# Side-chain changes in a minibinder against a Cocleimonas hemerythrin-domain protein

A phenylalanine on one of the target's helices stands out at this site, where it meets two phenylalanines of the starting binder. The target is a hemerythrin HHE cation binding domain-containing protein from Cocleimonas, possibly a single domain of it, and the binder is a 63-residue minibinder. All structures and binding effects described here are computed, and none has been measured.

Target sequence: MPSLKVFSHKKKTKELAKESANNTVSSKPSISNSNNLKNDINSILHTYDVSLIGALENDHIQIMALYRKALKQAREKDIVSLQLTLVEFATEFTNHIQIEDERLYSYLKMMASSKSSTEQKVVAKFSSEMKNISISIFSFLSQSPCIPVTEDNIEFFLEEFKQMGALLEERIEREEKILYPIYKSSRKVVDIS

Starting binder sequence: MSKKELEERIEDVADAFARLFKKFSGEDDDEIKKIIEKFKEWFKALIDYAFDLEDKRNKKKDD

Co-folded model of the target and the binder:
């Protein structure tokens, strides 16, 4: 039972993030331990995660729900509730971007680096564009002339907030339409969950 | 949620966002610091305003 959980060097292992001292086997029958070591590293850092896209799509649903909730609160001039919703929106957006960078883009970049293909170009272009959109959303939030939101400036806040929402919707649509299918198609060469 | 708890959440979010923004943009630490200071100022001002409005509503009920 040494391998049932802790010894497959899982998870509970934040060490995954720090250095993957783990060395897991390729599912080879009786062969060398160097194959096991190589598969352990690959399994920990760059394994296809069958649940990742679904989780990211759920994030998108939640982020958009928070955006629409904030938009409604702003139209109703419910500044107190709007404030709390904007904090939640910023939190969920930041967490989502972190997961995409650490799990989705990291995986795709590693897979593409071993291939000379159209997928490599698409991943690189997508990564750059999504970074720019994220920077634009953050910069807008940091430099908005509507701070603080008040009854006097709420209509201007609404206009700026809708423009940020358009960037957010464009990002989500392009990820779900183009990038996520690329990740799913990599499943052909991946372990079973 | 208390005002203090919400302010602490903003600090945590700002720290995470600073790390991501530096990684994505490649900006030097001075530029990141300016952006994060604006982010924190914006959200803290929104929090202050929201709690000030709530305080005024409660005082009107008292008299």

The central phenylalanine is target Phe138, and its partners are Phe17 and Phe21 on the binder's first helix. That helix runs from target Val87 to Asp101 and Lys131, while the second covers target Val80, Gln83, Leu86 and a loop that includes Leu141 and Pro148. Each round changes the current lead, meaning the best binder so far, and is compared with it.

Round 1. Phe43→Trp and Leu46→Arg together are predicted to be tolerated, with no clear gain or loss. In the starting binder, these second-helix positions form hydrophobic contacts: Phe43 with target Leu86, Val87 and Ala90, and Leu46 with target Gln83 and Pro148. The variant cannot be placed reliably, so how the larger ring and the new charge are accommodated is unknown. The starting design remains the current lead.

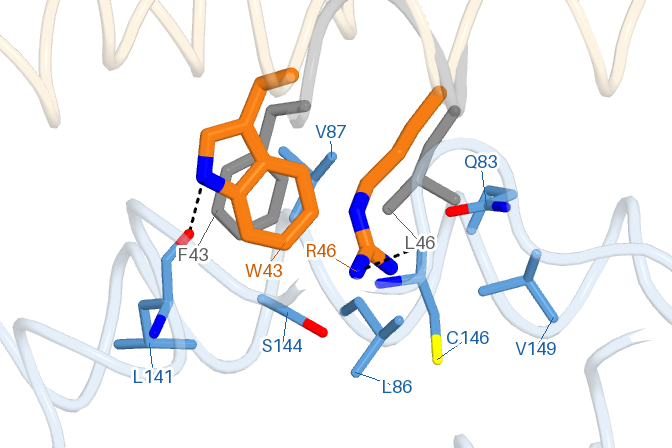
Phe43→Trp and Leu46→Arg near target Gln83, Leu86 and Val87, with old side chains gray, new ones orange and target residues blue. Here and below, any dashes link polar atoms that lie close in one sampled model; the description keeps to bonds found in a majority of the models.

Round 2. Ala45→Asp leaves the modelled interaction about as strong as before. Ala45, on the second helix, has no persistent partner on the target, so there may be little to lose. The position of the aspartate is uncertain, and the change is not kept.

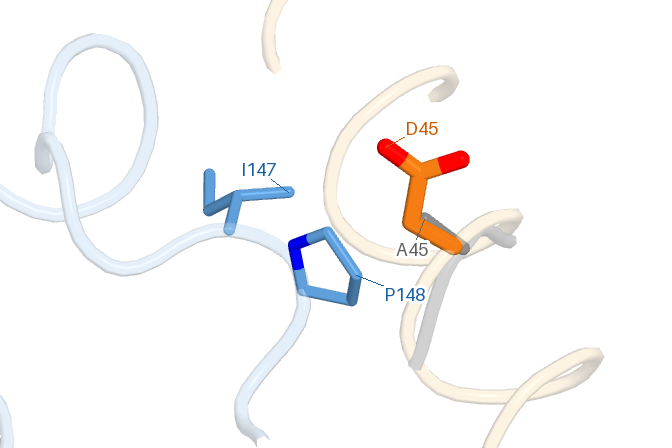
Ala45→Asp, laid onto the earlier pose, beside target Ile147 and Pro148.

Round 3. The pair Arg9→Phe and Phe17→Val is computed to be unfavorable. On the first helix, Arg9 only grazes target Thr91, whereas Phe17 rests against target Phe138. Valine is probably too short to replace that aromatic contact, but no dependable pose is obtained and either change could be responsible. Both are dropped.

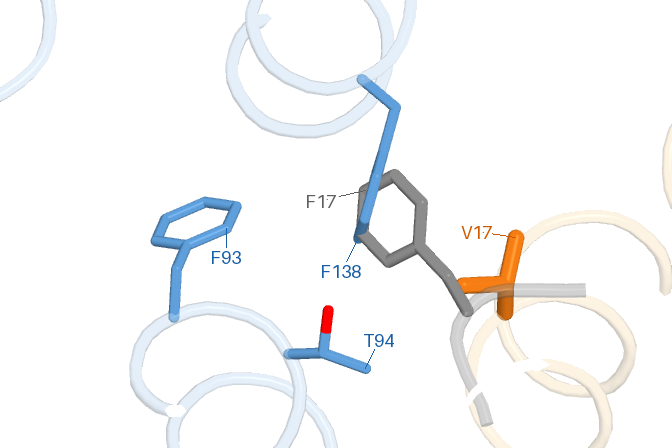
Phe17→Val with target Phe93, Thr94 and Phe138.

Round 4. With Leu20→Arg and Phe24→Leu, the modelled interaction gets weaker. Late in the first helix, Leu20 lies against target Ile97 and Gln98, and Phe24 spans target Ile97, Asp101, Lys131 and Ser134. Adding a charge at one position and shrinking the other plausibly spoils the packing around Ile97, although the variant's placement is too uncertain to confirm this. The current lead is unchanged.

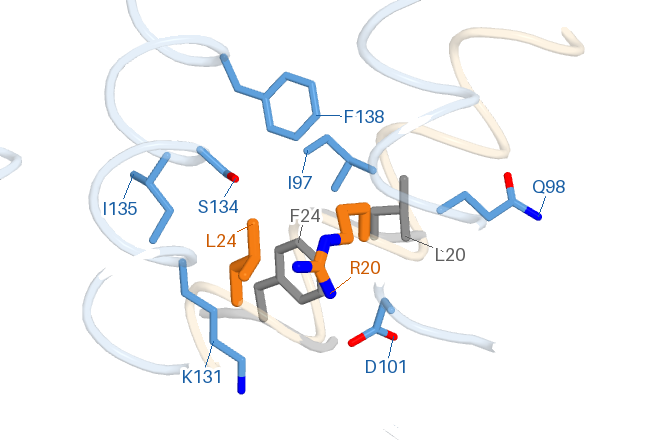
Leu20→Arg and Phe24→Leu among target Ile97, Gln98, Asp101, Lys131 and Ser134.

Round 5. Glu54→Leu is predicted to be tolerated but brings no clear benefit. Late in the second helix, the glutamate just brushes target Val80. Leucine makes fuller contact with this valine, as suits two nonpolar side chains, and the binder shifts. An added hydrophobic contact is therefore not always enough, and Glu54 stays.

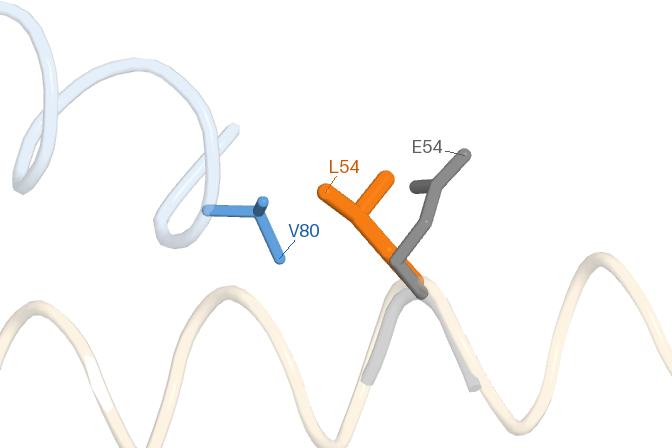
Glu54→Leu beside target Val80, with the old binder laid onto the new pose.

Round 6. Phe17→Asn combined with Ala50→Leu is predicted to be damaging. The first change replaces an aromatic partner of target Phe138 with a small polar group. The second adds bulk where the second helix sits close to target Val80 and Gln83. Lost packing and crowding are both possible causes, but the variant has no reliable pose, and neither change is retained.

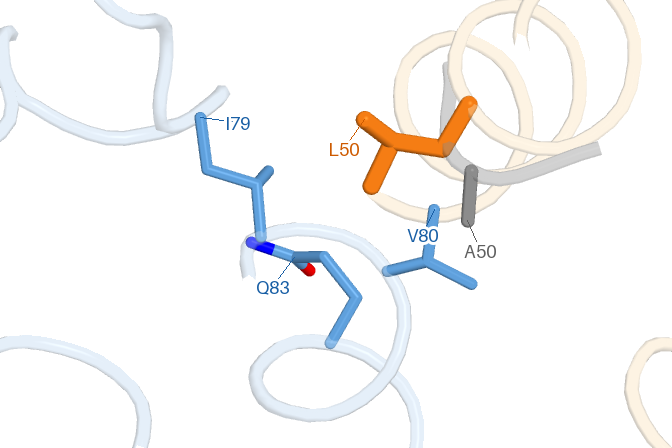
Ala50→Leu facing target Ile79, Val80 and Gln83.

Round 7. The modelled interaction gets weaker with Arg9→Leu and Phe21→Val. Arg9 has only marginal contact with target Thr91, while Phe21 lies on the hydrophobic surface of target Ile135 and Phe138. The new contacts cannot be established. As in rounds 3 and 6, removing a ring beside Phe138 is a likely cause, though never one tested alone. The pair is discarded.

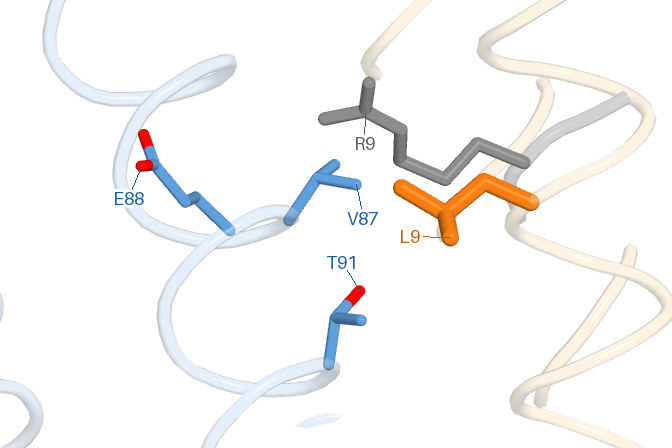
Arg9→Leu near target Val87, Glu88 and Thr91.

Round 8. Lys38→Asn is computed to be favorable. Both lysine and asparagine at this second-helix position make only glancing contact with target Ser142, so direct contacts do not explain the gain. The neighboring binder residue Phe39, however, now packs against target Leu141. A shorter, neutral side chain may let the helix settle closer to the loop. This variant becomes the current lead.

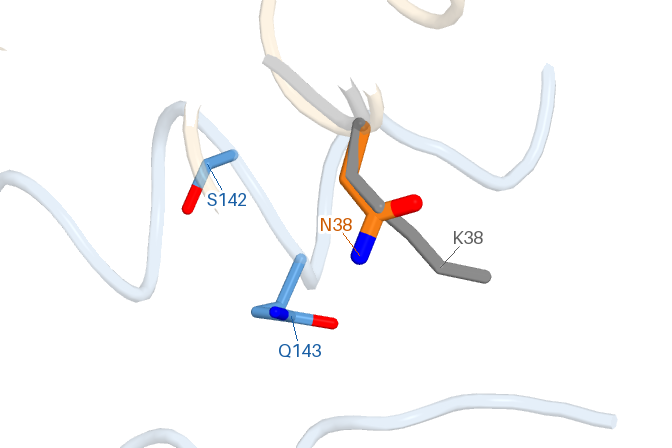
Lys38→Asn near target Ser142 and Gln143, with the old binder laid onto the new pose.

Round 9. Lys23→Glu is predicted to be damaging. Lys23, near the end of the first helix, lies against target Asp101 and forms a salt bridge with it. Glutamate cannot make that bridge and would be expected to repel the aspartate. Although the variant's pose is uncertain, this single change supports a preference for positive charge here, and the lysine stays.

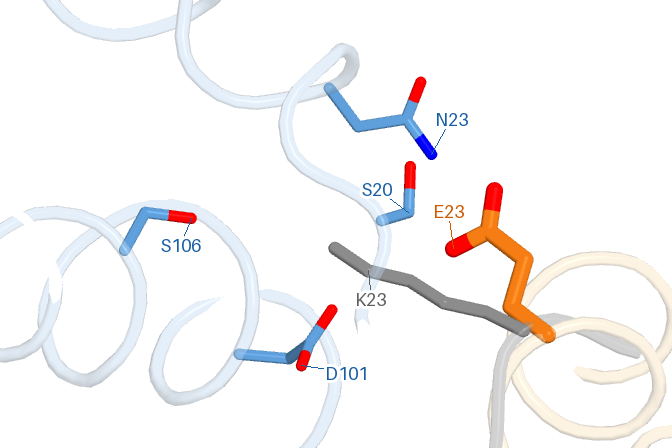
Lys23→Glu, laid onto the earlier pose, with target Asp101 and nearby Ser20, Asn23 and Ser106.

Round 10. With Trp42→Tyr and Leu46→Asn, the modelled interaction gets much stronger. In the current lead, Trp42 only skims target Leu141, Ser144 and Ile147, whereas tyrosine sits firmly against Ser144 and Ile147. Leu46 offers only packing against target Gln83. Asparagine hydrogen-bonds to Gln83 and to the backbone of target Val149, while also packing against both and against Pro148. Its short amide appears well suited to linking polar groups on the target's helix and loop.

The binder also shifts, bringing its Arg9 onto target Val87 and its Tyr49 onto target Pro148 and Thr150. The gain cannot be divided between the two changes, and both are carried forward.

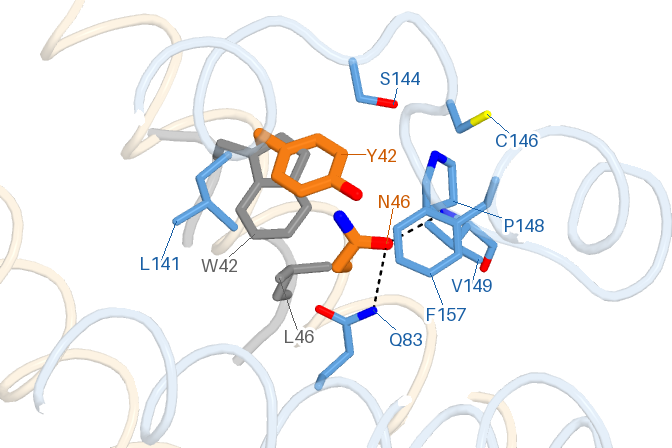
Trp42→Tyr and Leu46→Asn with target Gln83, Leu141, Ser144, Pro148 and Val149.

Round 11. Tyr49→Arg together with Leu53→Ile is computed to be unfavorable. On the second helix, Arg49 keeps the tyrosine's contacts with target Pro148 and Thr150 but loses target Ile79, and position 53 moves from Ile79 to Val80. Binder Ala50 also leaves Ile79, Asn46 no longer packs against target Val149, and Tyr42 trades target Ser144 for Gln143. Looser packing at this end of the site may account for the result. Neither change is kept.

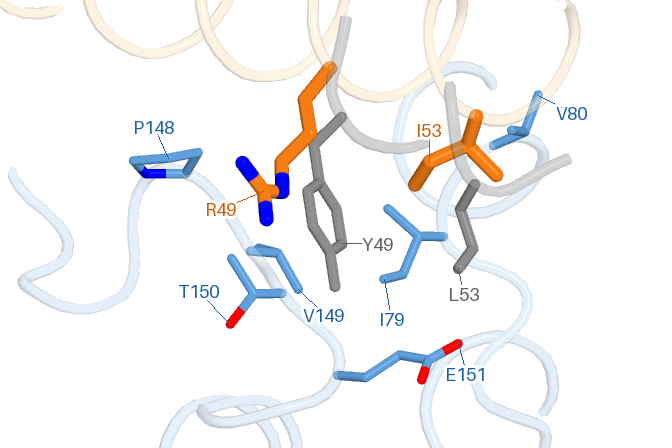
Tyr49→Arg and Leu53→Ile near target Ile79, Val80, Pro148 and Thr150.

Round 12. Leu6→Met and Phe43→Leu are predicted to be severely damaging as a pair. Methionine preserves the first helix's contacts with target Leu84 and Val87, but Leu43 has no steady contact where the phenyl ring reached target Leu86 and Val87. The binder shifts, losing the hydrogen bond from its Asn46 to target Gln83 and the packing of its Arg9 on target Val87 and Phe21 on target Ile135. This suggests that the ring at 43 helps seat the whole binder, although the methionine may contribute to the loss. The current lead stands.

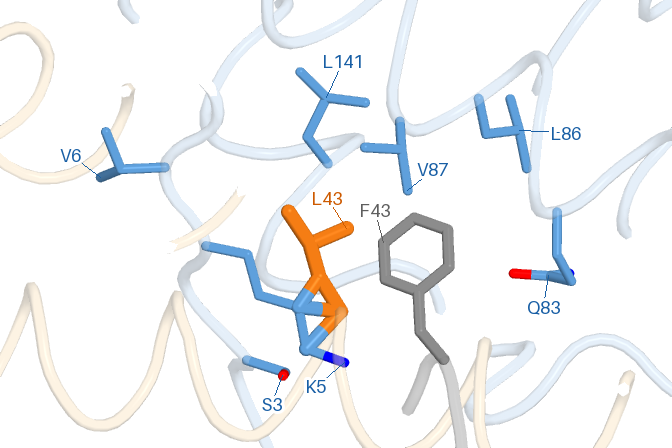
Phe43→Leu with target Gln83, Leu86, Val87 and Leu141.

Round 13. Arg9→His with Arg57→Lys makes the modelled interaction weaker. Position 9 exchanges packing on target Val87 for packing and a hydrogen bond at target Thr91. Near the binder's C-terminus, Arg57 forms a salt bridge with target Glu151 that lysine fails to maintain, perhaps because it is shorter. Binder Ala50 gains target Gln83, but Leu6, Val13 and Asn46 lose packing on target Val87, Ala90 and Val149, respectively. The new hydrogen bond apparently does not offset the losses, and both arginines stay.

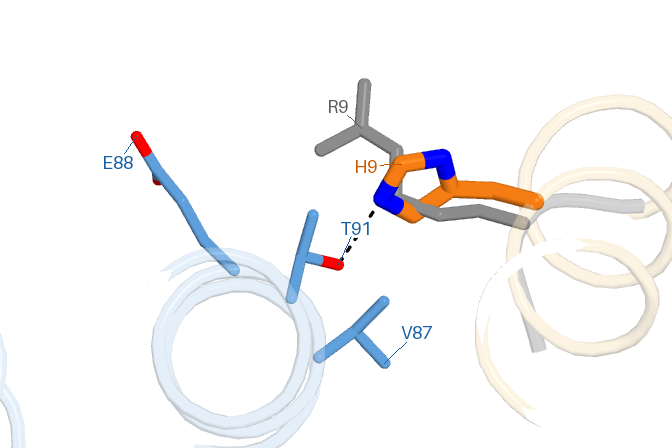
Arg9→His beside target Val87, Glu88 and Thr91.

Round 14. The first-helix pair Leu6→Tyr and Ala16→Ile is predicted to be advantageous. Tyrosine covers the same target residues as leucine, Leu84 and Val87. Isoleucine packs against target Thr94 and Gln98, where alanine scarcely reached Thr94, so it may fill previously unused space.

Along the same helix, Val13 moves from target Ala90 to Thr94, Leu20 gains target Asp101, and Arg19 forms a salt bridge with target Glu102. The gain comes despite binder Arg9 leaving target Val87 and Asn46 losing its hydrogen bond to target Gln83. Neither change is tested alone, and both enter the current lead.

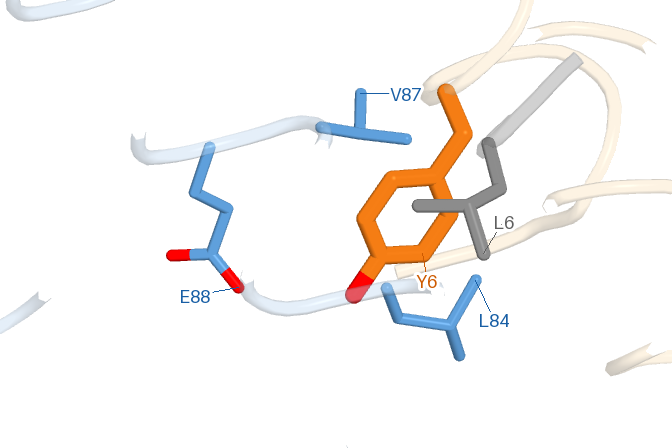
Leu6→Tyr with target Leu84, Val87 and Glu88.

Round 15. Glu27→Leu is computed to be unfavorable. Glu27 sits in the loop between the binder's helices and has no lasting target contact. Leucine only brushes target Lys11, and the salt bridge from binder Arg19 to target Glu102 disappears. An acidic residue may suit this exposed position near target lysines better than a nonpolar one, though the contacts do not settle the cause. The glutamate is retained.

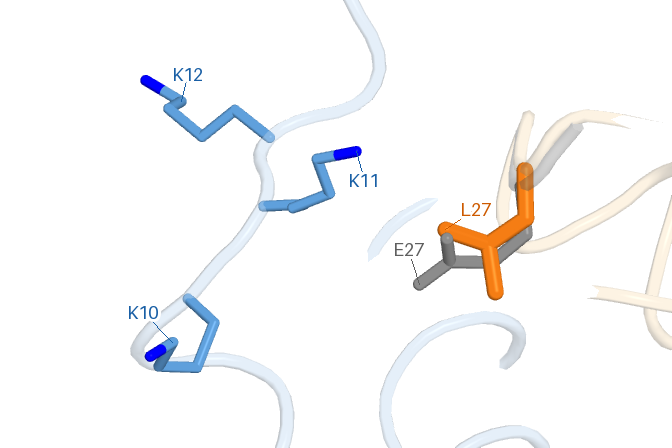
Glu27→Leu near target Lys10, Lys11 and Lys12.

Round 16. After Tyr42→Trp and Leu53→Glu, the modelled interaction gets stronger. Tyrosine lies against target Ser144 and Ile147, whereas the restored tryptophan packs against target Leu141, Gln143, Cys146 and Phe157 and hydrogen-bonds to the backbone of Ile147. The indole offers both a broad surface and an NH donor. Glu53 keeps the leucine's contact with target Val80.

Binder Asn38 now packs against target Ser142 and Cys146, and Glu41 also reaches Cys146, while Phe17 loses Ser142. Tryptophan fits more closely than it did before round 10, which suggests that its fit depends on surrounding residues such as Asn46. Its effect is not separated from that of Glu53, and both changes are kept.

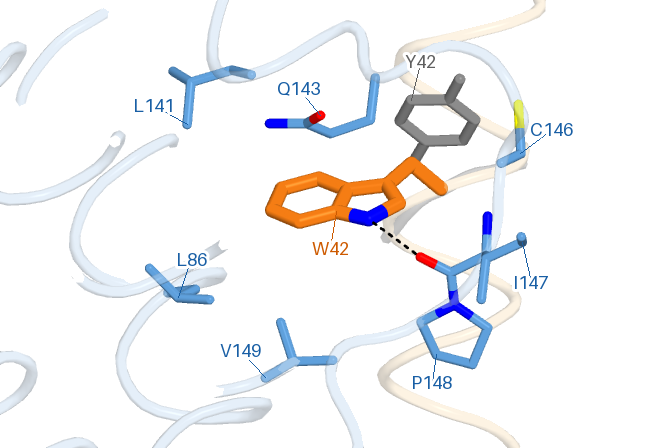
Tyr42→Trp against target Leu141, Gln143, Cys146 and Ile147.

The round 16 design is the best overall, with a confidently modelled interface and much stronger predicted binding than the start. It carries Leu6→Tyr, Ala16→Ile, Lys38→Asn, Leu46→Asn and Leu53→Glu, with position 42 back at tryptophan.

Final binder sequence: MSKKEYEERIEDVADIFARLFKKFSGEDDDEIKKIIENFKEWFKANIDYAFDEEDKRNKKKDD

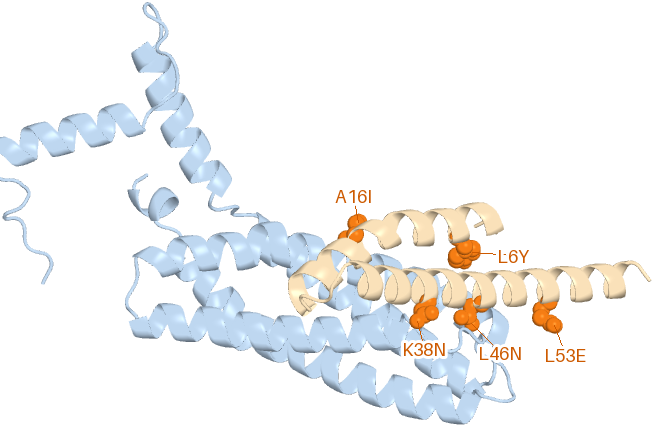
The final complex, with the target pale blue, the binder pale orange and side chains that differ from the start shown as orange spheres.

For this target, the predictions favor a broad hydrophobic interface with a few well-placed polar groups. On the binder's first helix, they favor aromatic rings at 17 and 21 against target Phe138, Leu20 and Phe24 around target Ile97, and a positive charge at 23 facing target Asp101. Tyr6 and Ile16 extend this surface over target Leu84, Val87, Thr94 and Gln98.

On the second helix, the predictions favor Phe43 against target Leu86 and Val87, Trp42 in the loop around target Leu141 and Cys146, and a short neutral amide at 38. Another amide at 46 hydrogen-bonds to target Gln83 and the Val149 backbone in the final model. Tyr49 and a small residue at 50 are retained beside it.

The clearest changes to avoid, each computed alone, are glutamate at binder position 23 and leucine at 27. The predictions also disfavor shrinking the rings at 17, 21, 24 or 43, although that evidence comes from paired changes.